# DUF4760 domain-containing protein (Micrococcales): nanobody mutation notes

The target is a DUF4760 domain-containing protein from Micrococcales.

Target sequence: MDATATATWVLVGVSLLSAGFIGWQLIDATRARNAQTTFLRRQETMRVYVSGRAGQGGSGVELPRDSDPDAVAALIEKAKTDELSRRAIRDYLNYWESIATGARFGVLDRDMLAAQVGPKLEHIWTSYSPYIQWIRSTEVPPTFMVELEGLLREWRKASMSVA

Starting nanobody, numbered straight along the chain rather than by an antibody scheme: QVQLVESGGGLVQAGGSLRLSCAASGRTFGIFLMGWFRQAPGKEREFVAVVDTDFGDTDYAHSVKGRFTISRDNAKNTVYLQMNSLKPEDTAVYYCAVKVGFSWSKRYDYWGQGTQVTVSS

The predicted pose of the binder on its target:
């Protein structure tokens, strides 16, 4: 066996080990990137939650409890003739629609949102359903609050699968 | 407070069909899942089927998939369970249950009294 054949097999062996190491490094880098992406998403979710709590008290129109559909129905009726009440409802619902949009596009963590505000969003959906349906009946296409609807549907499906 | 009333149980021959009904009344605000469970003598209560009240999504136990169909009538706050191709193994007391308000708990909040379904061979 001449020196050329030996050198060739050595180069083949080095090349295979190098490819294996590069492959391992790419897997490791992907895992680190995924972990960082999850952390940043959860950090942003927490920051938005804190900001949303601060904003809920600043409108000048005091909103009723989301779990009180009669009080919400009274507010909706008042909003037919009162511009301030109408804007307060739209601003409130649009804020949560923006949160739901952030969840769908992966900017906000859906599991963290469910833990923090899941019950609140179910109450909003149920109590404001007459308002949402009213707005949708006047829209083409009828997409008002479609992002919140999608998020809640996803969470309800998760609740079914383990029932 | 929610009251659930089941109906439609009875005796049927194997291979037959039966349709159960569950009507919800009282404070039905916030009911988002309505479902059926069953308990055979000497066995633990088991999940059968569930439907979402707003979006219409459903899920079924593997043992009844393809044979049972859950549906609802929103106007009447009523859920139905169409049971086809019944087997003696389906013999049980069937309970209606509802879940009110979002929770990660797997527990259902209100239960009916149950209706007996007996499948003879």

Both the structures and the outcomes described here are a prediction model's view of the interface; none of it has been measured in a lab.

## Rounds

1. Round 1 makes three mutations to the parent sequence, which at this point is the starting nanobody: Phe29Asn, Val51Met and Lys99Tyr. Phe29, in CDR1, rests against the target's Pro69 and Thr126. Val51 in CDR2 only grazes Met160, and Lys99 in CDR3 only grazes Ser159. The triple mutant is a poorer predicted binder, so the parent sequence is kept. Asn29 is left with a marginal touch on Pro69, Met51 does no more than Val51 did, and Tyr99 has no lasting contact. Phe32 and Leu33 of the binder pick up contacts with Glu122 and Ser159, but these do not make up the difference. Swapping a greasy ring for a small polar side chain at position 29 probably contributes, though the three changes cannot be separated.

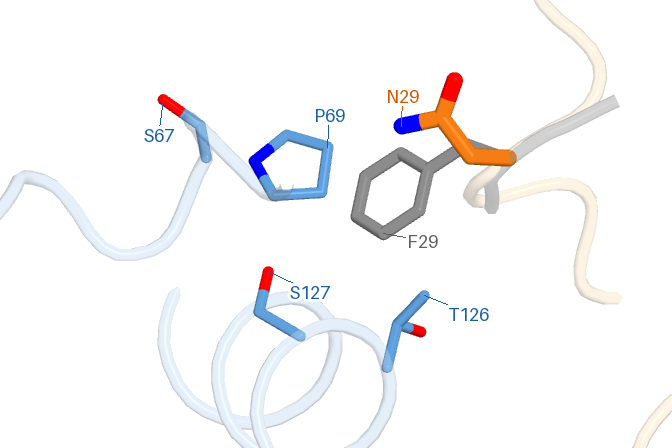
Close-up of Phe29Asn near target residues Ser67, Pro69, Thr126 and Ser127, with the old side chain in gray, the new one in orange and the target in blue. Here and below, any dashes link polar atoms that lie close in one sampled model; only those that persist from model to model count as bonds in the text.

2. Round 2 tests Gly30Gln, also in CDR1. Gly30 has no steady contact with the target. The mutant scores level with the parent sequence, which stays in place. Gln30 finds no steady partner either, which probably explains why so large a change in side chain matters so little. A few contacts shift elsewhere: the binder's Phe102 now also meets Ala114 and Trp155, and Phe37 reaches Ala163.

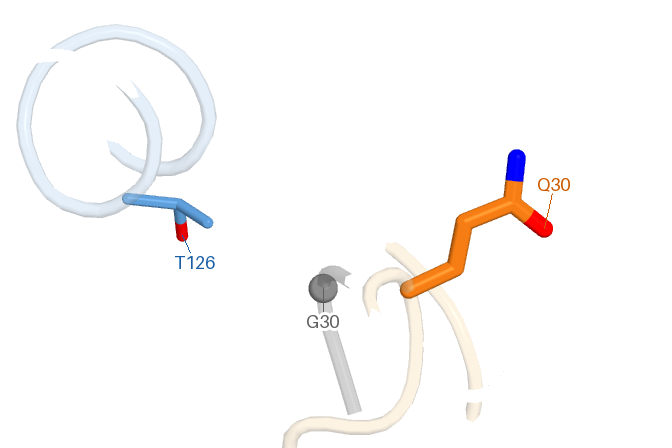
Close-up of Gly30Gln, with target residue Thr126 drawn.

3. Round 3 combines Arg27Leu, Phe55Tyr and Phe102Arg. Arg27, in CDR1, has no steady target contact. Phe55, in CDR2, is surrounded by the target's Trp125, Glu149, Leu152, Arg153 and Arg156. Phe102, in CDR3, sits against Gly118, Pro119 and Glu122. Together the mutations are expected to hurt badly, and the parent sequence is unchanged. The model no longer settles on a reliable placement for the binder, so there are no new contacts to interpret. Two of the mutations alter large nonpolar contacts, but this round alone cannot say which one does the damage.

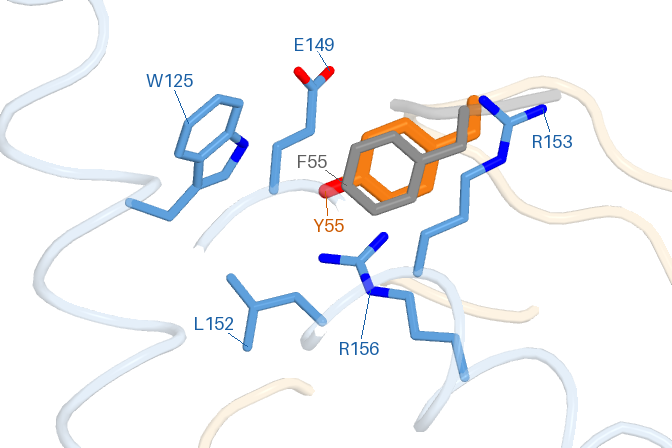
Close-up of Phe55Tyr, with target residues Trp125, Glu149, Leu152, Arg153 and Arg156 drawn.

4. Round 4 makes Phe55Tyr on its own. The old residue is the same Phe55, held among Trp125, Glu149, Leu152, Arg153 and Arg156 of the target. This single mutation scores far below the parent sequence, which again remains. No dependable arrangement of the complex is predicted. Tyr differs from Phe by one hydroxyl group, so the likely problem is a polar group added where the target surrounds a nonpolar ring. This change is enough by itself to cause a collapse like that of round 3, which leaves the effects of Leu27 and Arg102 there unknown.

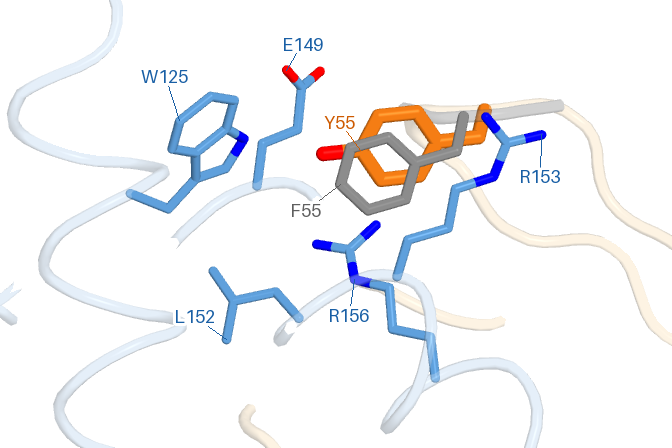
Close-up of the single mutation Phe55Tyr among target residues Trp125, Glu149, Leu152, Arg153 and Arg156.

5. Round 5 is Asp52Ser, in CDR2. Asp52 forms a salt bridge with the target's Arg156. Predicted affinity is about the same as before, and the parent sequence is retained. Ser52 only brushes Arg156 and Met160. Around it, the backbone of Phe32 gains a hydrogen bond to Arg156, Asp54 gains one to Trp125, and Phe102 reaches Trp155, while Asp54 packs less closely on Arg156. These new contacts may offset the lost charge pairing.

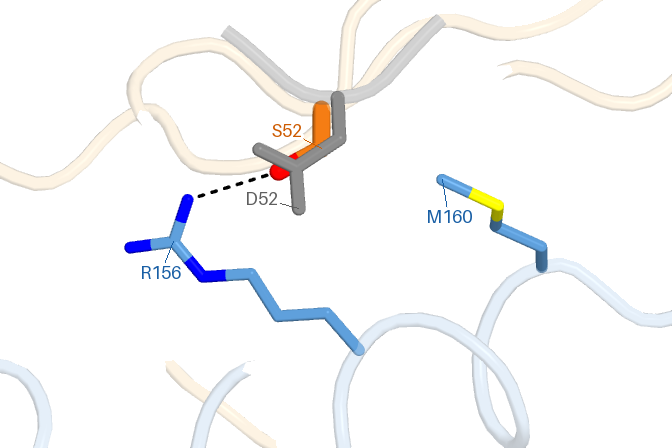
Close-up of Asp52Ser, with target residues Arg156 and Met160 drawn.

6. Round 6 is Arg27Gly. Arg27 has no steady contact with the target, and neither does the Gly that replaces it. The change is predicted to be neutral, and the parent sequence carries on as it was. Removing a long, charged side chain costs nothing visible here, most likely because that side chain was not engaging the target.

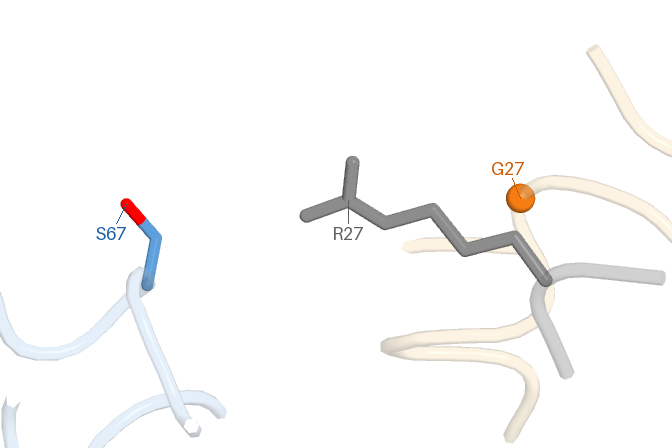
Close-up of Arg27Gly, with target residue Ser67 drawn.

7. Round 7 brings together Phe32Tyr, Asp52Ser and Trp104Leu. In the parent sequence, Phe32 (CDR1) lies on the target's Arg156, Asp52 pairs with that same Arg156, and Trp104 (CDR3) packs against Ala114. The combination is a better predicted binder, and all three mutations pass into the new parent sequence. Tyr32 still covers Arg156, and Ser52 now makes a hydrogen bond to it. Leu104 has no steady contact of its own, but Phe102 reaches Ala114 and Trp155, and the backbone of Phe55 bonds to Arg153. Asp52Ser alone was neutral in round 5, so the gain probably depends on Tyr32, Leu104 or the combination; the round does not say which.

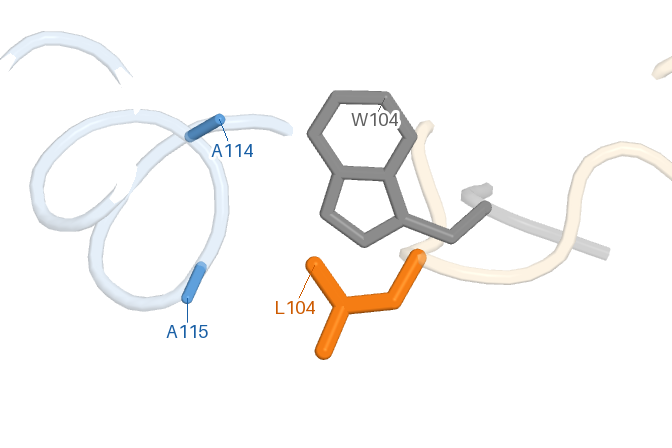
Close-up of Trp104Leu, with target residues Ala114 and Ala115 drawn.

8. Round 8 tests Tyr108Ala in CDR3. The side chain of Tyr108 makes a hydrogen bond to the backbone of the target's Met160. The mutant is predicted to bind less well than the parent sequence, which is not replaced. Ala108 has no steady contact, and the hydrogen bond from Lys99 to the backbone of Ser159 disappears too. Leu33 gains Ser159 and Phe37 gains Ala163. The likeliest reason for the drop is that Ala, small and nonpolar, can replace neither the bulk of Tyr nor its hydrogen bond.

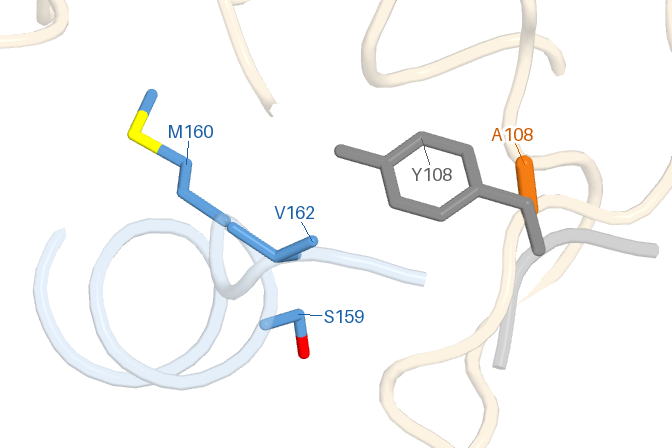
Close-up of Tyr108Ala, with target residues Ser159, Met160 and Val162 drawn.

9. Round 9 is Val50Leu, in CDR2. Val50 packs on the target's Met160. The mutation is expected to hurt, and the parent sequence holds its place. Leu50 packs on Met160 just as Val50 did, so the contacts do not explain the result. Leu is slightly larger, and a tight fit at this spot is one possibility.

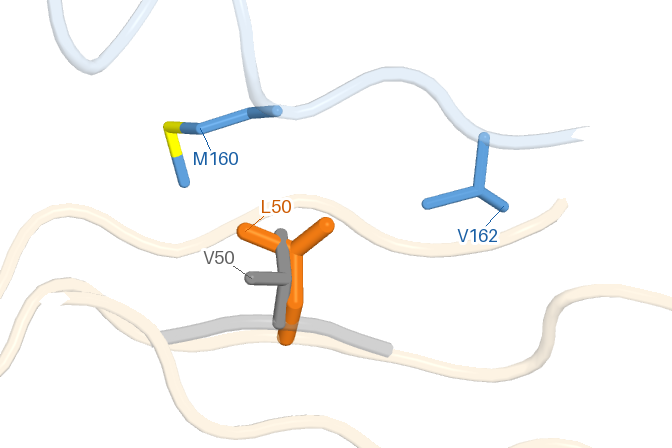
Close-up of Val50Leu, with target residues Met160 and Val162 drawn.

10. Round 10 combines Phe29Ser, Thr58Asn and Tyr108Phe. In the current parent sequence Phe29 covers Ser67, Pro69, His123 and Thr126 of the target, Thr58 (CDR2) just grazes Met160, and Tyr108 bonds to the Met160 backbone. The triple mutant scores below the parent sequence, which is kept. Ser29 and Asn58 have no steady contacts, and Phe108 packs on Val162 instead of making the hydrogen bond. Asp54 packs on Arg156 but also comes near Glu122, which has the same charge. Losing the nonpolar cover at position 29 and the hydrogen bond at 108 could both matter, but their shares cannot be told apart.

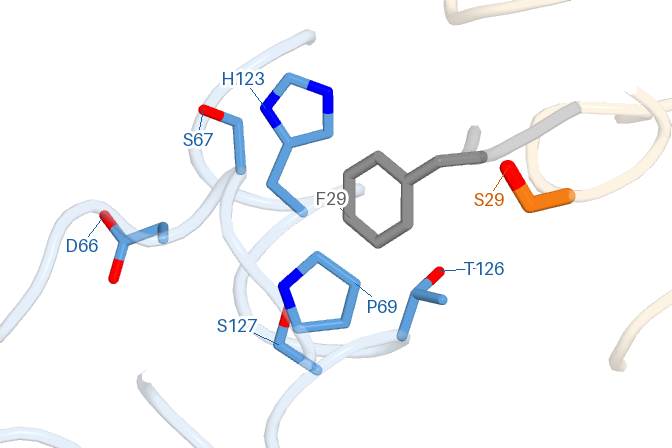
Close-up of Phe29Ser, with target residues Asp66, Ser67, Pro69, His123, Thr126 and Ser127 drawn.

11. Round 11 makes Tyr32Asp, Lys99Asn and Tyr108Val. Tyr32 packs on the target's Arg156, while Lys99 and Tyr108 make hydrogen bonds to the backbones of Ser159 and Met160. The set is predicted to destabilize the complex severely, and the parent sequence does not change. The model finds no placement it can trust, so the new side chains have no contacts to report. All three mutations shorten a side chain that was engaged with the target, which probably adds up, though none can be blamed individually.

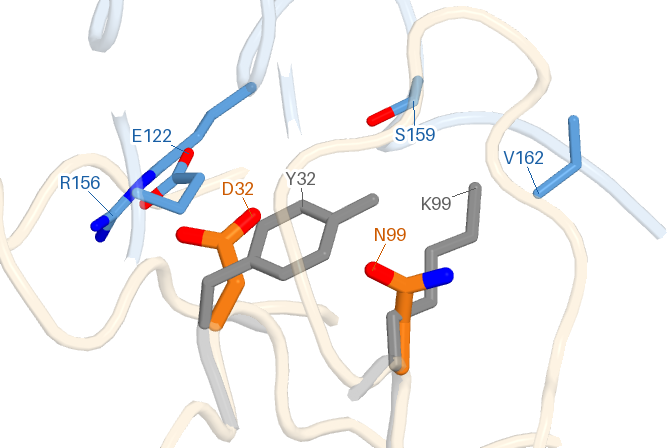
Close-up of Tyr32Asp and Lys99Asn, with the variant laid onto the earlier design's pose and target residues Glu122, Arg156, Ser159 and Val162 drawn.

12. Round 12 is Lys99Ala alone. Lys99 makes a hydrogen bond to the backbone of the target's Ser159. Predicted affinity is lower, and the parent sequence stays. Ala99 touches nothing steadily, although Leu104 now packs on Ala114. Ala cannot make the side-chain hydrogen bond that Lys did, and that loss may account for some of the drop.

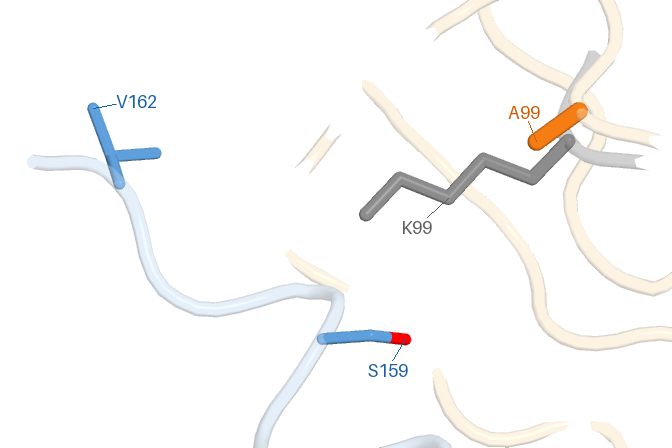
Close-up of Lys99Ala, with target residues Ser159 and Val162 drawn.

13. Round 13 is Gly101Arg, in CDR3. Gly101 has no steady contact with the target. The mutation is predicted to stabilize the complex, and Arg101 joins the parent sequence. Arg101 itself touches nothing steadily. Leu104 gains Ala114, while Lys99 loses its hydrogen bond to the Ser159 backbone. The contacts do not explain the improvement: Leu104 made the same gain in round 12, where the outcome was worse. The result also shows that the Lys99 hydrogen bond is not essential in every version of the binder.

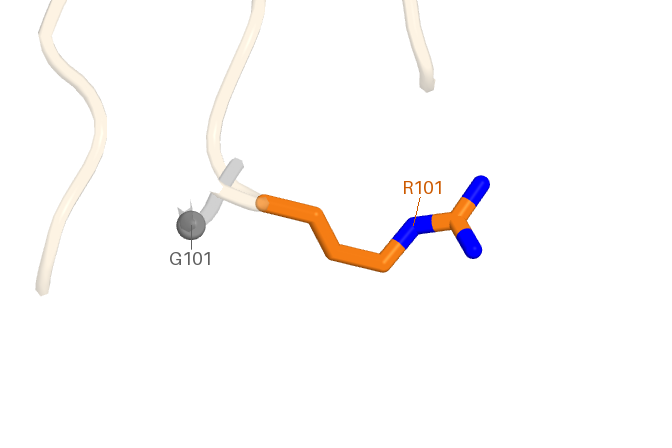
Close-up of Gly101Arg, where no target residue is close enough to be drawn.

14. Round 14 is Phe55Met. Phe55 packs among Trp125, Glu149, Leu152, Arg153 and Arg156, and its backbone bonds to Arg153. The mutant is on a par with the parent sequence and does not replace it. Met55 keeps all five packing contacts but not the backbone hydrogen bond. Met is large and nonpolar, like Phe, which probably lets it fill the same space without a ring.

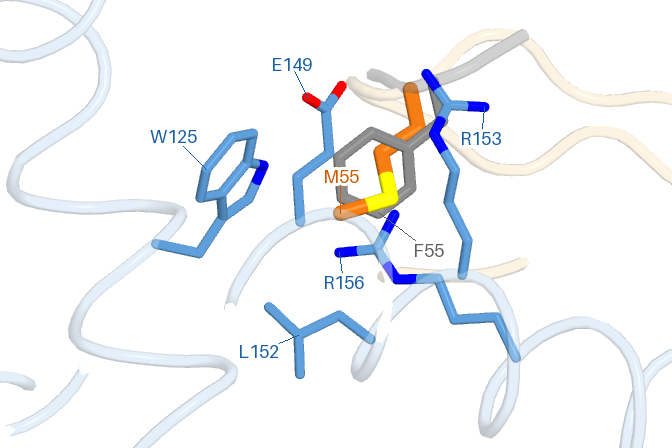
Close-up of Phe55Met, with target residues Trp125, Glu149, Leu152, Arg153 and Arg156 drawn.

15. Round 15 combines Leu33Glu, Phe55Leu and Ser103Lys. Leu33 (CDR1) packs on the target's Arg156 and Met160, Phe55 has the surroundings described in round 14, and Ser103 (CDR3) only grazes Ser159. The triple mutant is a far poorer predicted binder, and the parent sequence remains. Once more the model has no reliable placement to offer. A charged Glu in place of a nonpolar Leu beside Met160 is a plausible problem, but the smaller Leu55 and the added Lys103 may matter as well.

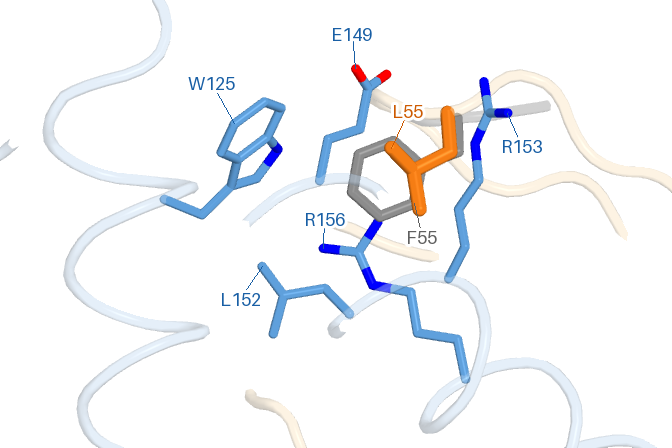
Close-up of Phe55Leu, with target residues Trp125, Glu149, Leu152, Arg153 and Arg156 drawn.

16. Round 16 is Ser52Thr. Ser52 makes a hydrogen bond to the target's Arg156. The mutation scores far below the parent sequence, which is left as it was. Thr52 packs on Arg156 and Met160 but no longer makes the hydrogen bond, and Tyr32 loses its contact with Glu122. Thr is only slightly bulkier than Ser, so crowding is possible, but the contacts hardly account for so large a drop.

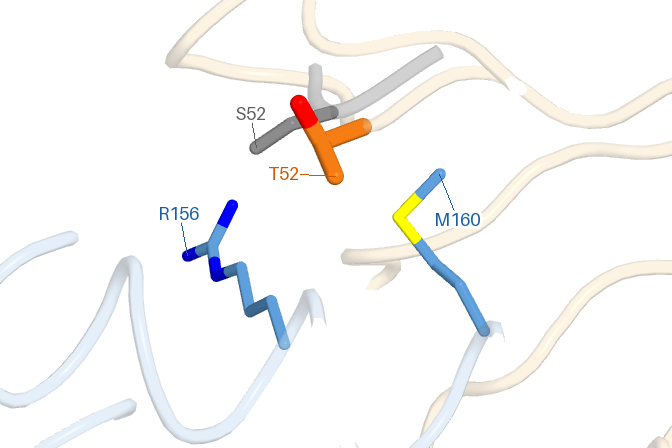
Close-up of Ser52Thr, with target residues Arg156 and Met160 drawn.

## Best design

The best design is the parent sequence set in round 13. It carries Phe32Tyr, Asp52Ser, Gly101Arg and Trp104Leu, and it is predicted to bind far better than the starting nanobody.

Final sequence: QVQLVESGGGLVQAGGSLRLSCAASGRTFGIYLMGWFRQAPGKEREFVAVVSTDFGDTDYAHSVKGRFTISRDNAKNTVYLQMNSLKPEDTAVYYCAVKVRFSLSKRYDYWGQGTQVTVSS

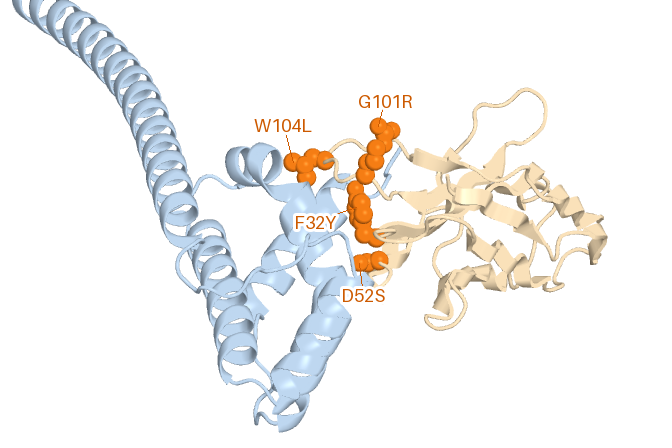
The whole final complex, with the target in pale blue, the binder in pale orange and the side chains that differ from the start as orange spheres.

## What this target wants from a binder

The predictions favor a large, nonpolar side chain at position 55, among the target's Trp125, Leu152 and the nonpolar parts of its charged neighbors. Phe and Met both serve, while Tyr is strongly disfavored. Leu fails only in a combination, so it remains unsettled.

Around Arg156 and Met160, small differences count. Position 52 accepts Asp or Ser but not Thr, and position 50 prefers Val to Leu. Position 32 works with Phe or Tyr, and position 33 carries a nonpolar Leu. Acidic replacements at 32 and 33 appear only in failed combinations, so they are best treated as risks, not proven faults.

At position 29, Phe covers Pro69 and Thr126; the polar replacements Asn and Ser both occur in poorer triple mutants. Phe102 packs along Ala114, Pro119 and Glu122, but its own importance is never isolated. Asp57, which forms a salt bridge with Arg153, is never varied, and keeping it is the cautious choice.

In CDR3, the predictions favor keeping Tyr108 and Lys99, since changing either to Ala hurts. The reason for Lys99 is less certain, because the best design does without its hydrogen bond. Arg101 helps without touching the target, for reasons the contacts do not show. Positions 27 and 30 tolerate Gly and Gln respectively, so they offer room for change but little predicted gain.